Target, a PerC family transcriptional regulator from Enterobacter (possibly a single domain): MVIIPDVMHDPVALKLESAKFWRRAATRWLYVLNRCHNKEQQEAIRRRRDFCIKMSKEKNSTDNLMHYI

Starting binder, a 122-residue nanobody, numbered sequentially: QVQLVESGGGVVQAGGSLRLSCAASGSDLSNYIVAWYRQAPGNVRRLVAAISSDGDEINYEDSVRGRFTISRDNAENTVSLQMNSLKPEDTAIYYCNVIPLDLEYEDEDDSWGQGTQVTVSS

Predicted complex (target, then binder):
């Protein structure tokens, strides 16, 4: 995958991911996507955002299970 | 832009406790997500714990869950990491950092403080 560093190296999005704030990271990637004009980069950002949304759903499911036990 | 100072590290025996503190000079931490990271020799810096600006969302790395507690004190403008049941594997330099969520945030300088050393002997 060829990614222009500035778009895929958004410091805010990456820090949110590193801290496991997945839904907030997905929101930030949407902001990045809306400012991107390159089709290949847009698709990469969409896939990254989709990954963050998936991680957010998995985190919520784990949190709910732990609350029941 | 936001300058953070870590403190509270030291040398303790396994099973002991330490409380780390993260303080900001000149900036109000209550508007930021704050996270603790650690770096052991030869390894990359990894998440330990993070707390949202309002305190409603807290995340822990799996290996510290149940032993470490992140908390914030907005009146003192600090974020703390209470570390209980310490293990030799927790030995590392601990760093705190902020995550700005303002849509107008454009800080390109992601500088880290010098950190605070935690050494757990068996």
């Amino acid at each position: 995958m060829v990614i222009i560093p500035d778009v895929m190296h958004d410091p805010v999005a990456l820090k949110l991911e590193s801290a496991k704030f997945w839904r907030r990271a997905a929101t930030r990637w949407l902001y990045v996507l809306n400012r991107c004009h390159n089709k290949e980069q847009q698709e990469a950002i969409r896939r990254r955002r989709d990954f963050c949304i998936k991680m957010s759903k998995e985190k919520n499911s784990t949190d709910n299970l732990m609350h029941y036990i | 832009q936001v300058q953070l100072v870590e403190s509270g590290g030291g040398v303790v025996q396994a099973g002991g406790s330490l409380r780390l503190s993260c303080a900001a000079s000149g900036s109000d931490l209550s508007n930021y997500i704050v996270a603790w990271y650690r770096q052991a020799p030869g390894n990359v810096r990894r998440l330990v714990a993070a707390i949202s600006s309002d305190g409603d969302e807290i995340n822990y790395e799996d290996s510290v869950r149940g032993r470490f507690t992140i908390s914030r004190d907005n009146a003192e403008n600090t974020v703390s990491l209470q570390m209980n049941s310490l293990k030799p594997e927790d030995t590392a330099i601990y760093y705190c950092n902020v995550i700005p969520l303002d849509l107008e945030y454009e800080d390109e300088d992601d500088s880290w403080g010098q950190g605070t050393q935690v050494t757990v002997s068996s």

The starting site included the target's helical residues V12, K15, L16, S18, A19, R24 and K59, and its loop residues K20 and F21. All structures and binding changes were computational predictions, not experimental observations. Each trial modified the running best, initially the starting binder.

## Trial 1: N59V, N97E

Binder N59 (CDR2) hydrogen-bonded to the target's K59 and A19/K20 backbone, and N97 (CDR3) to target K15. The predicted binding outcome, against the running best, was a loss. No reliable pose emerged. Valine cannot make those side-chain hydrogen bonds, though N97E may also have contributed.

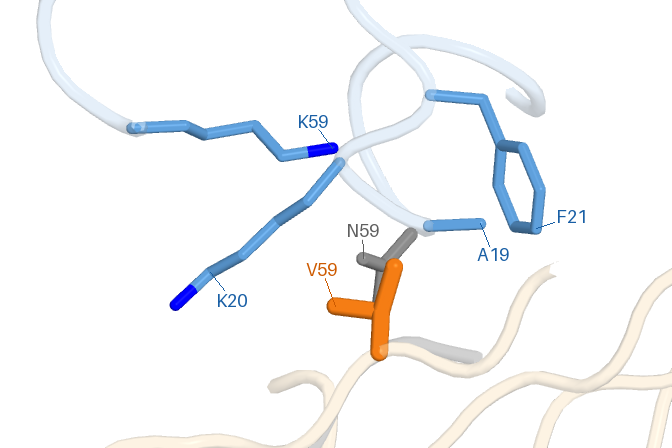
N59V near target A19, K20, F21 and K59, with the old side chain gray, the new one orange and target residues blue. Here and below, any dashes link polar atoms that lie close in one sampled model; some don't hold up in repeat predictions, and the text doesn't count them.

## Trial 2: E106I

E106 (CDR3) had no persistent target contact. Its substitution was predicted to help binding and was carried forward. Isoleucine made no persistent contact either, and binder N97 lost its hydrogen bond to target K15, so the contacts did not explain the gain.

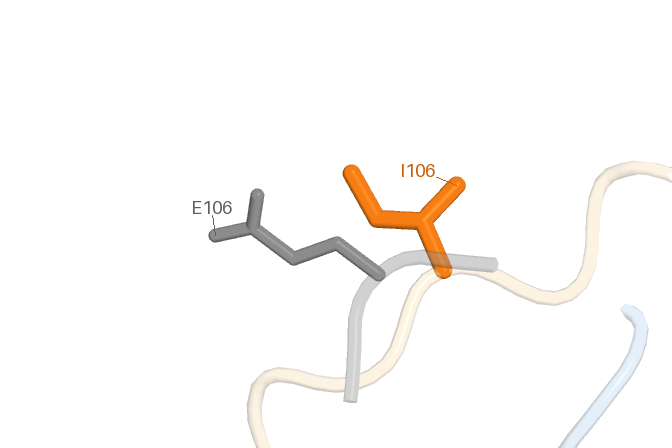
E106I, with no target residue close enough to draw.

## Trial 3: I33M, L103R

I33 (CDR1) lay against target F21, and the L103 backbone (CDR3) hydrogen-bonded to target R28. The binder bearing both substitutions was predicted to stick better than the running best, which it replaced.

M33 reached both F21 and R24, while R103 only grazed R28. Binder I99 added packing on target A19 and F21, although V98 and Y105 lost backbone hydrogen bonds and binder R65 approached the like-charged target K20. Broader packing around F21 may have outweighed these costs, but neither substitution was isolated.

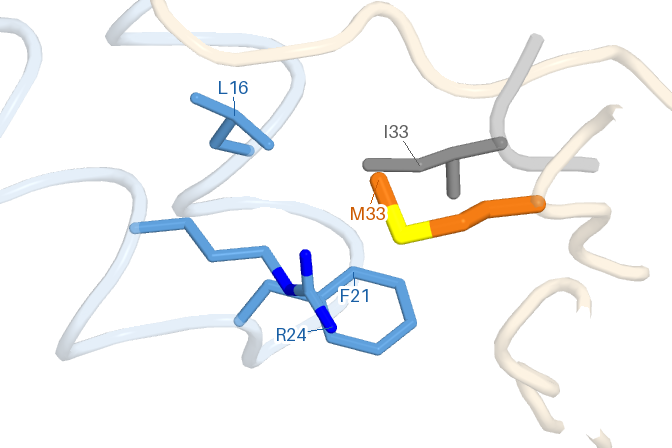
I33M near target L16, F21 and R24.

## Trial 4: S52N, N59L

In CDR2, S52 brushed target F21 and R24, while N59 bonded to the target's K59 and A19/K20 backbone. The variant's affinity was estimated to be far below that of the running best. No dependable pose was found. As with valine, losing N59's amide was a plausible cause, though not separable from S52N.

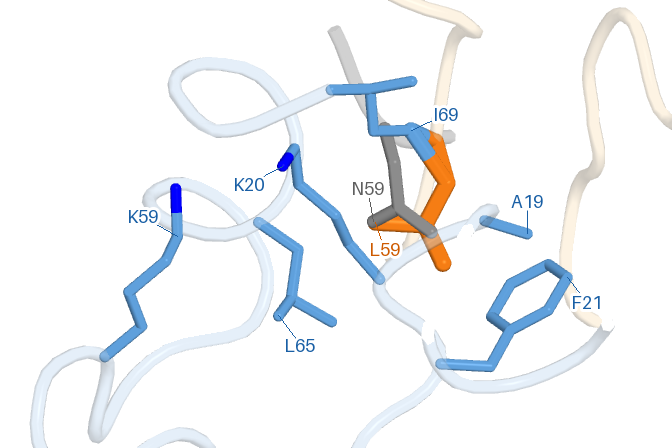
N59L near target A19, K20, F21 and K59.

## Trial 5: A35I, P100V, I106W

A35 (CDR1) grazed target A19. In CDR3, P100 rested on target V12 and K15, and I106 by now packed against P11 and V12. Together, the substitutions probably left the binder holding the target much less tightly.

The pose shifted: I35 pressed on A19, V100 scarcely reached V12, and W106 lay against target P5 and R35. Binder Y37 and N59 lost hydrogen bonds to target S18 and K20, respectively. Added bulk or the loss of proline's rigidity may have displaced the binder.

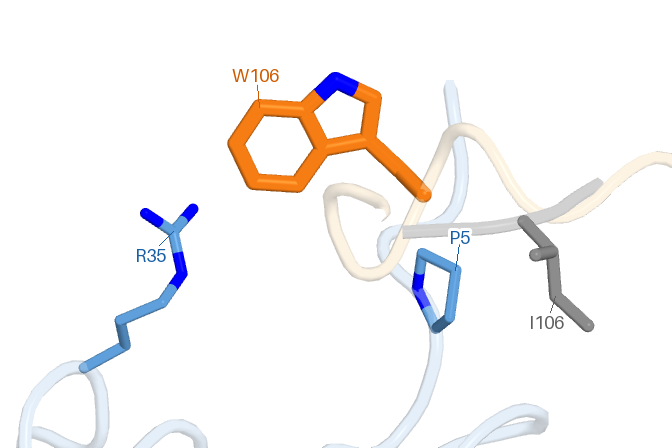
I106W near target P5 and R35.

## Trial 6: E57Y, D102Y, D110Y

E57 (CDR2) formed salt bridges with target R24 and K59. In CDR3, D102 contacted target T27 and R28, and D110 paired with K15. The computed outcome was a large loss of binding relative to the running best.

In a different pose, Y57 met target W22, M55, K59 and T62, Y102 met K57, and Y110 had no lasting contact. Removing three acids from a basic site probably cost electrostatic attraction.

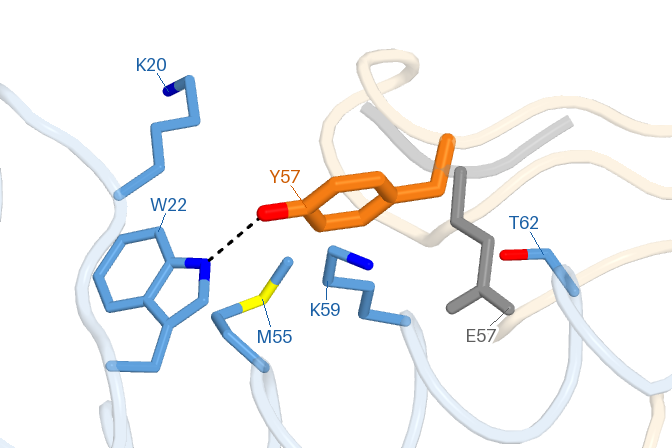
E57Y near target W22, M55, K59 and T62.

## Trial 7: A50L

A50 (CDR2) sat against target A19 and F21. The substitution was predicted to hurt binding severely. The binder adopted another pose, with L50 against F21 and R24, suggesting that the original arrangement had no room for leucine.

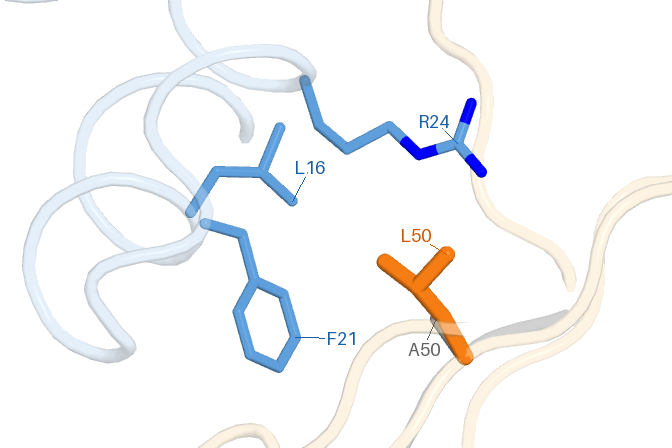
A50L near target L16, F21 and R24.

## Trial 8: S52E, I99Q, E108I

S52 lightly touched target F21 and R24. In CDR3, I99 covered target K15, L16, A19 and F21, and E108 contacted P11. This binder was expected to stick far worse than the running best, and its placement was uncertain. Polar glutamine may have suited the largely hydrophobic patch poorly, although the other substitutions could share responsibility.

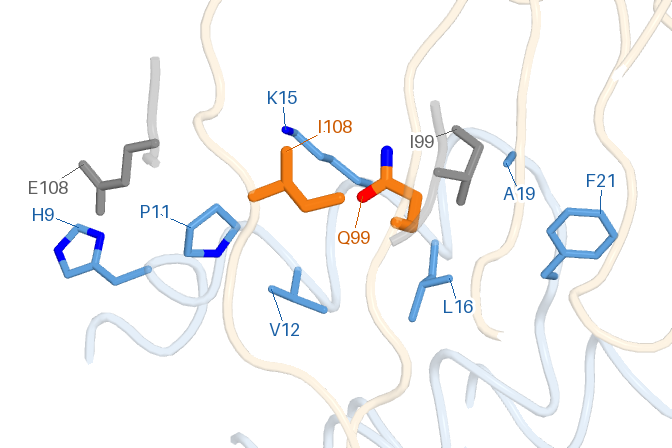
I99Q and E108I near target P11, K15, L16, A19 and F21.

## Trial 9: D102W, Y105E, D109Y

In CDR3, D102 lay against target T27 and R28, Y105 grazed V12, and D109 had no steady partner. The variant's estimated affinity exceeded that of the running best, and all three substitutions were carried forward.

W102 kept the backbone hydrogen bond to R28 and extended the packing to target Y31. E105 formed a salt bridge with R28, while Y109 made no stable contact. A broad ring and a complementary charge plausibly secured the loop along this helix.

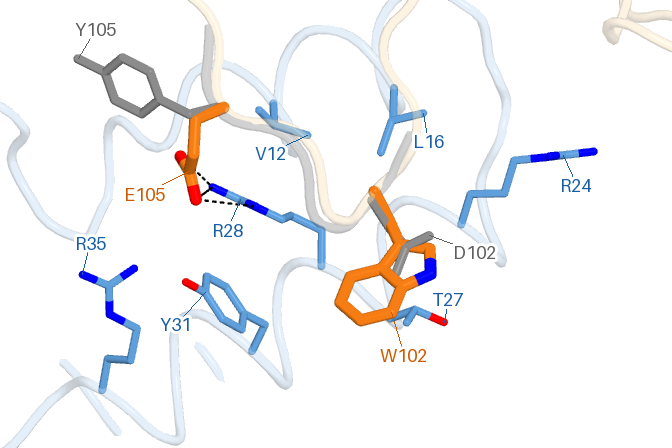
D102W and Y105E near target T27, R28 and Y31.

## Trial 10: W102H

W102 spanned target T27, R28 and Y31. Histidine probably left the binder far more weakly bound than the running best. H102 merely brushed target V12, and binder E104 lost its backbone hydrogen bond to R28. This single substitution showed that the prediction depended on tryptophan, perhaps for its larger surface.

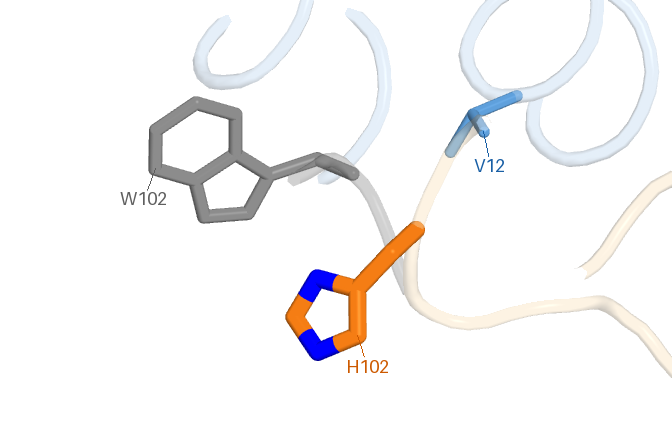
W102H near target V12.

## Trial 11: M33I, W102D, E105S

M33 contacted target F21 and R24, W102 covered T27, R28 and Y31, and E105 paired with R28. Against the running best, the modelled outcome was a large binding loss.

I33 retained only F21, D102 hardly touched R28, and S105 settled on target V12. Binder I99 also lost A19 and F21. Packing and a salt bridge disappeared together, and either loss could have mattered.

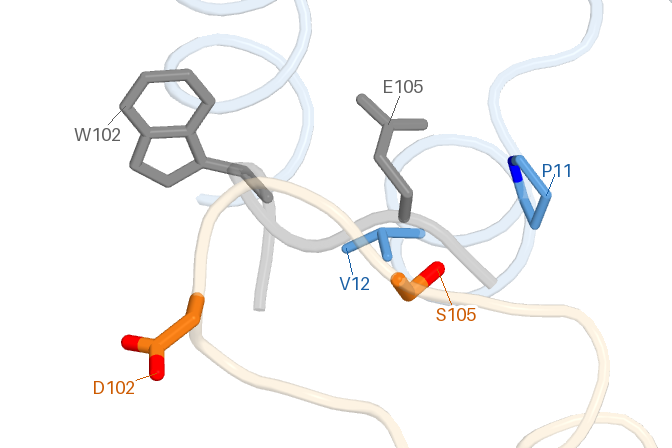
W102D and E105S near target P11 and V12.

## Trial 12: E57V, W102F

E57 bridged target R24 and K59, and W102 lay on T27, R28 and Y31. The pair of substitutions was computed to hurt binding greatly, and no credible pose resulted. Valine removed a complementary charge and phenylalanine offered less surface, so phenylalanine's suitability alone remained unknown.

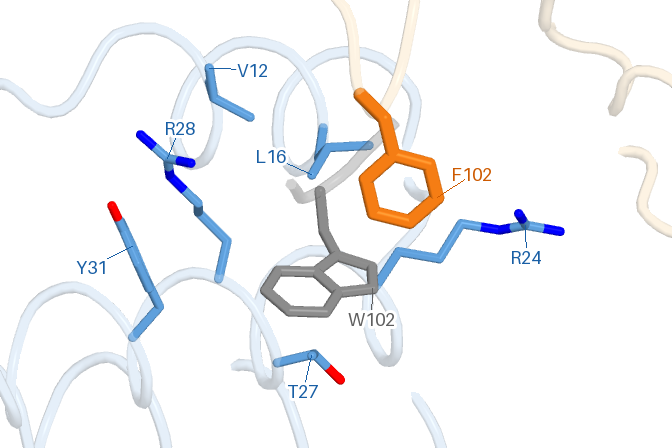
W102F near target T27, R28 and Y31.

## Trial 13: I99V, E108D

I99 packed against target K15, L16, A19 and F21, while E108 now lacked a steady contact. This binder was predicted to stick about as well as the running best, which was retained. V99 kept the same partners, and D108 hydrogen-bonded to target H9. A slightly smaller branched hydrophobic residue apparently sufficed at position 99.

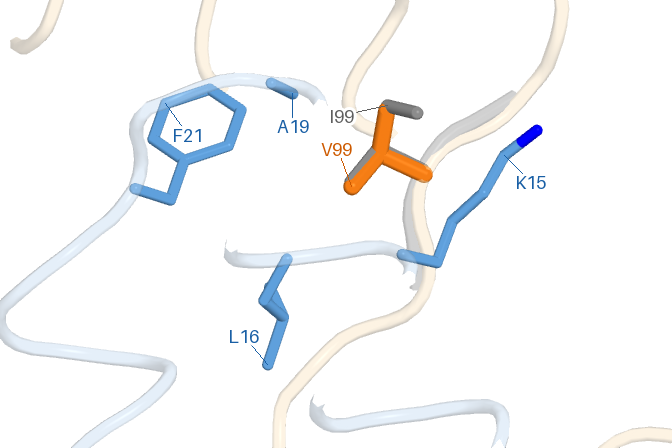
I99V near target K15, L16, A19 and F21.

## Trial 14: W102N

W102 rested on target T27, R28 and Y31. The variant's affinity was estimated to be lower than that of the running best. Like histidine, asparagine only skimmed target V12, and binder E104 lost its bond to R28. Tryptophan's packing again appeared to support neighbouring contacts, although aspartate had reached R28 in an earlier design.

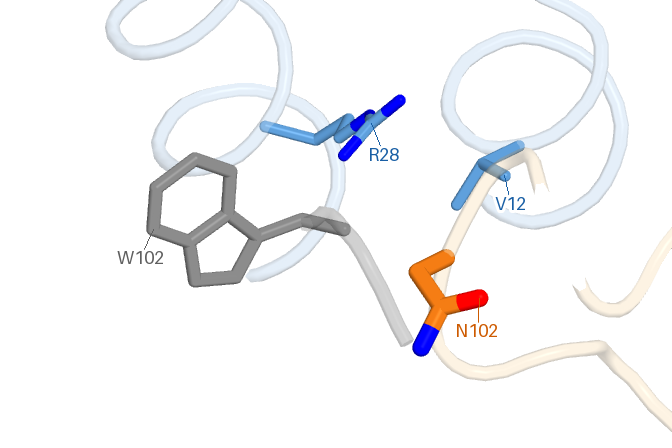
W102N near target V12 and R28.

## Trial 15: N59R, N97T

N59 bonded to the target's K59 and A19/K20 backbone, and N97 again bonded to target K15. The substitutions probably loosened binding greatly, and the pose could not be established. Arginine can donate hydrogen bonds, but its length and positive charge likely fitted poorly between two target lysines. N97T was not tested separately.

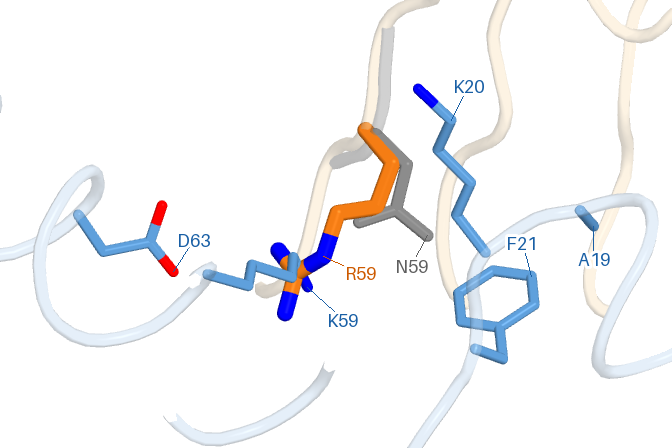
N59R near target A19, K20, F21 and K59.

## Trial 16: P100R

P100 packed against target V12 and K15. The predicted outcome was a large binding loss compared with the running best. R100 made only glancing contact with V12 and L16, and binder W102, E104 and E105 each lost an interaction with target R28. Proline may have held CDR3 in shape, and arginine also added positive charge near K15.

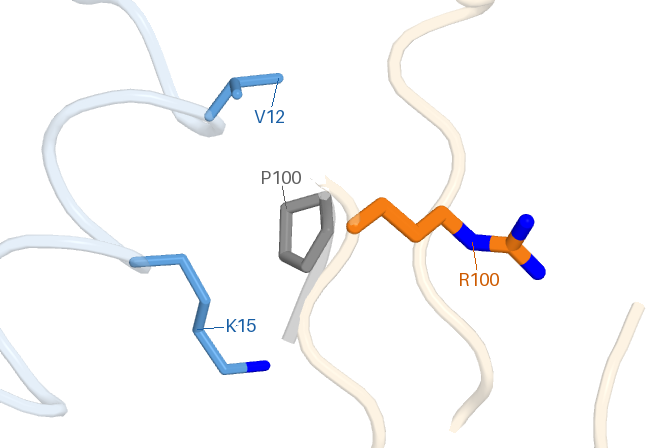
P100R near target V12 and K15.

## Trial 17: I51D, E57N

In CDR2, I51 grazed target F21, while E57 packed against it and paired with R24 and K59. The substitutions were predicted to hurt binding substantially, and no convincing pose was obtained. Asparagine lacked the charge for those salt bridges, and aspartate at the usually buried position 51 may have disturbed the fold.

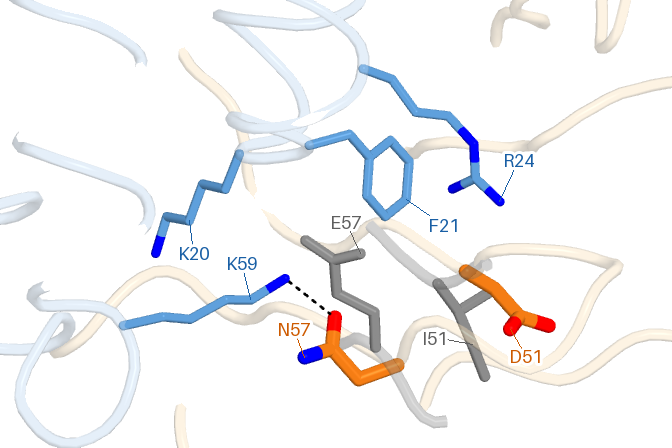
E57N and I51D near target K20, F21, R24 and K59.

## Overall best and target preferences

The overall best came from trial 9 and carried I33M, D102W, L103R, Y105E, E106I and D109Y. It was predicted to bind far better than the starting binder, with a confidently modelled interface.

Its sequence: QVQLVESGGGVVQAGGSLRLSCAASGSDLSNYMVAWYRQAPGNVRRLVAAISSDGDEINYEDSVRGRFTISRDNAENTVSLQMNSLKPEDTAIYYCNVIPLWREEIDEYDSWGQGTQVTVSS

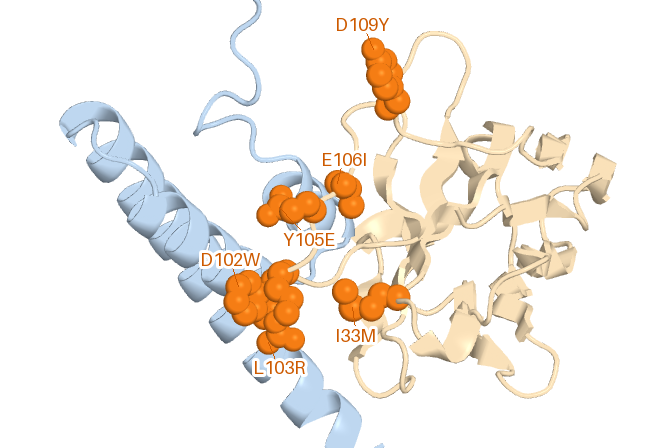
The final complex, with the target pale blue, the binder pale orange and side chains differing from the start as orange spheres.

The predictions favored close hydrophobic packing around target L16, A19 and F21, supplied by binder M33, a small A50, and isoleucine or valine at 99. They also favored P100 against target V12 and K15, and W102 across T27, R28 and Y31. Isoleucine was preferred to glutamate at 106, where it eventually met target P11 and V12.

Around this core, the favored design met the target's positive charges with acids: binder E57 for R24 and K59, E105 for R28, and D110 for K15. Binder N59 and N97 supplied hydrogen bonds, and framework Y37, L47 and Y60 engaged target S18 to K20. These acids and asparagines were changed only in combinations, so their individual importance was less certain.

The clearest changes to avoid were leucine at 50, arginine at 100, and histidine or asparagine at 102. Every variant replacing binder E57 or N59 was also predicted to bind more weakly.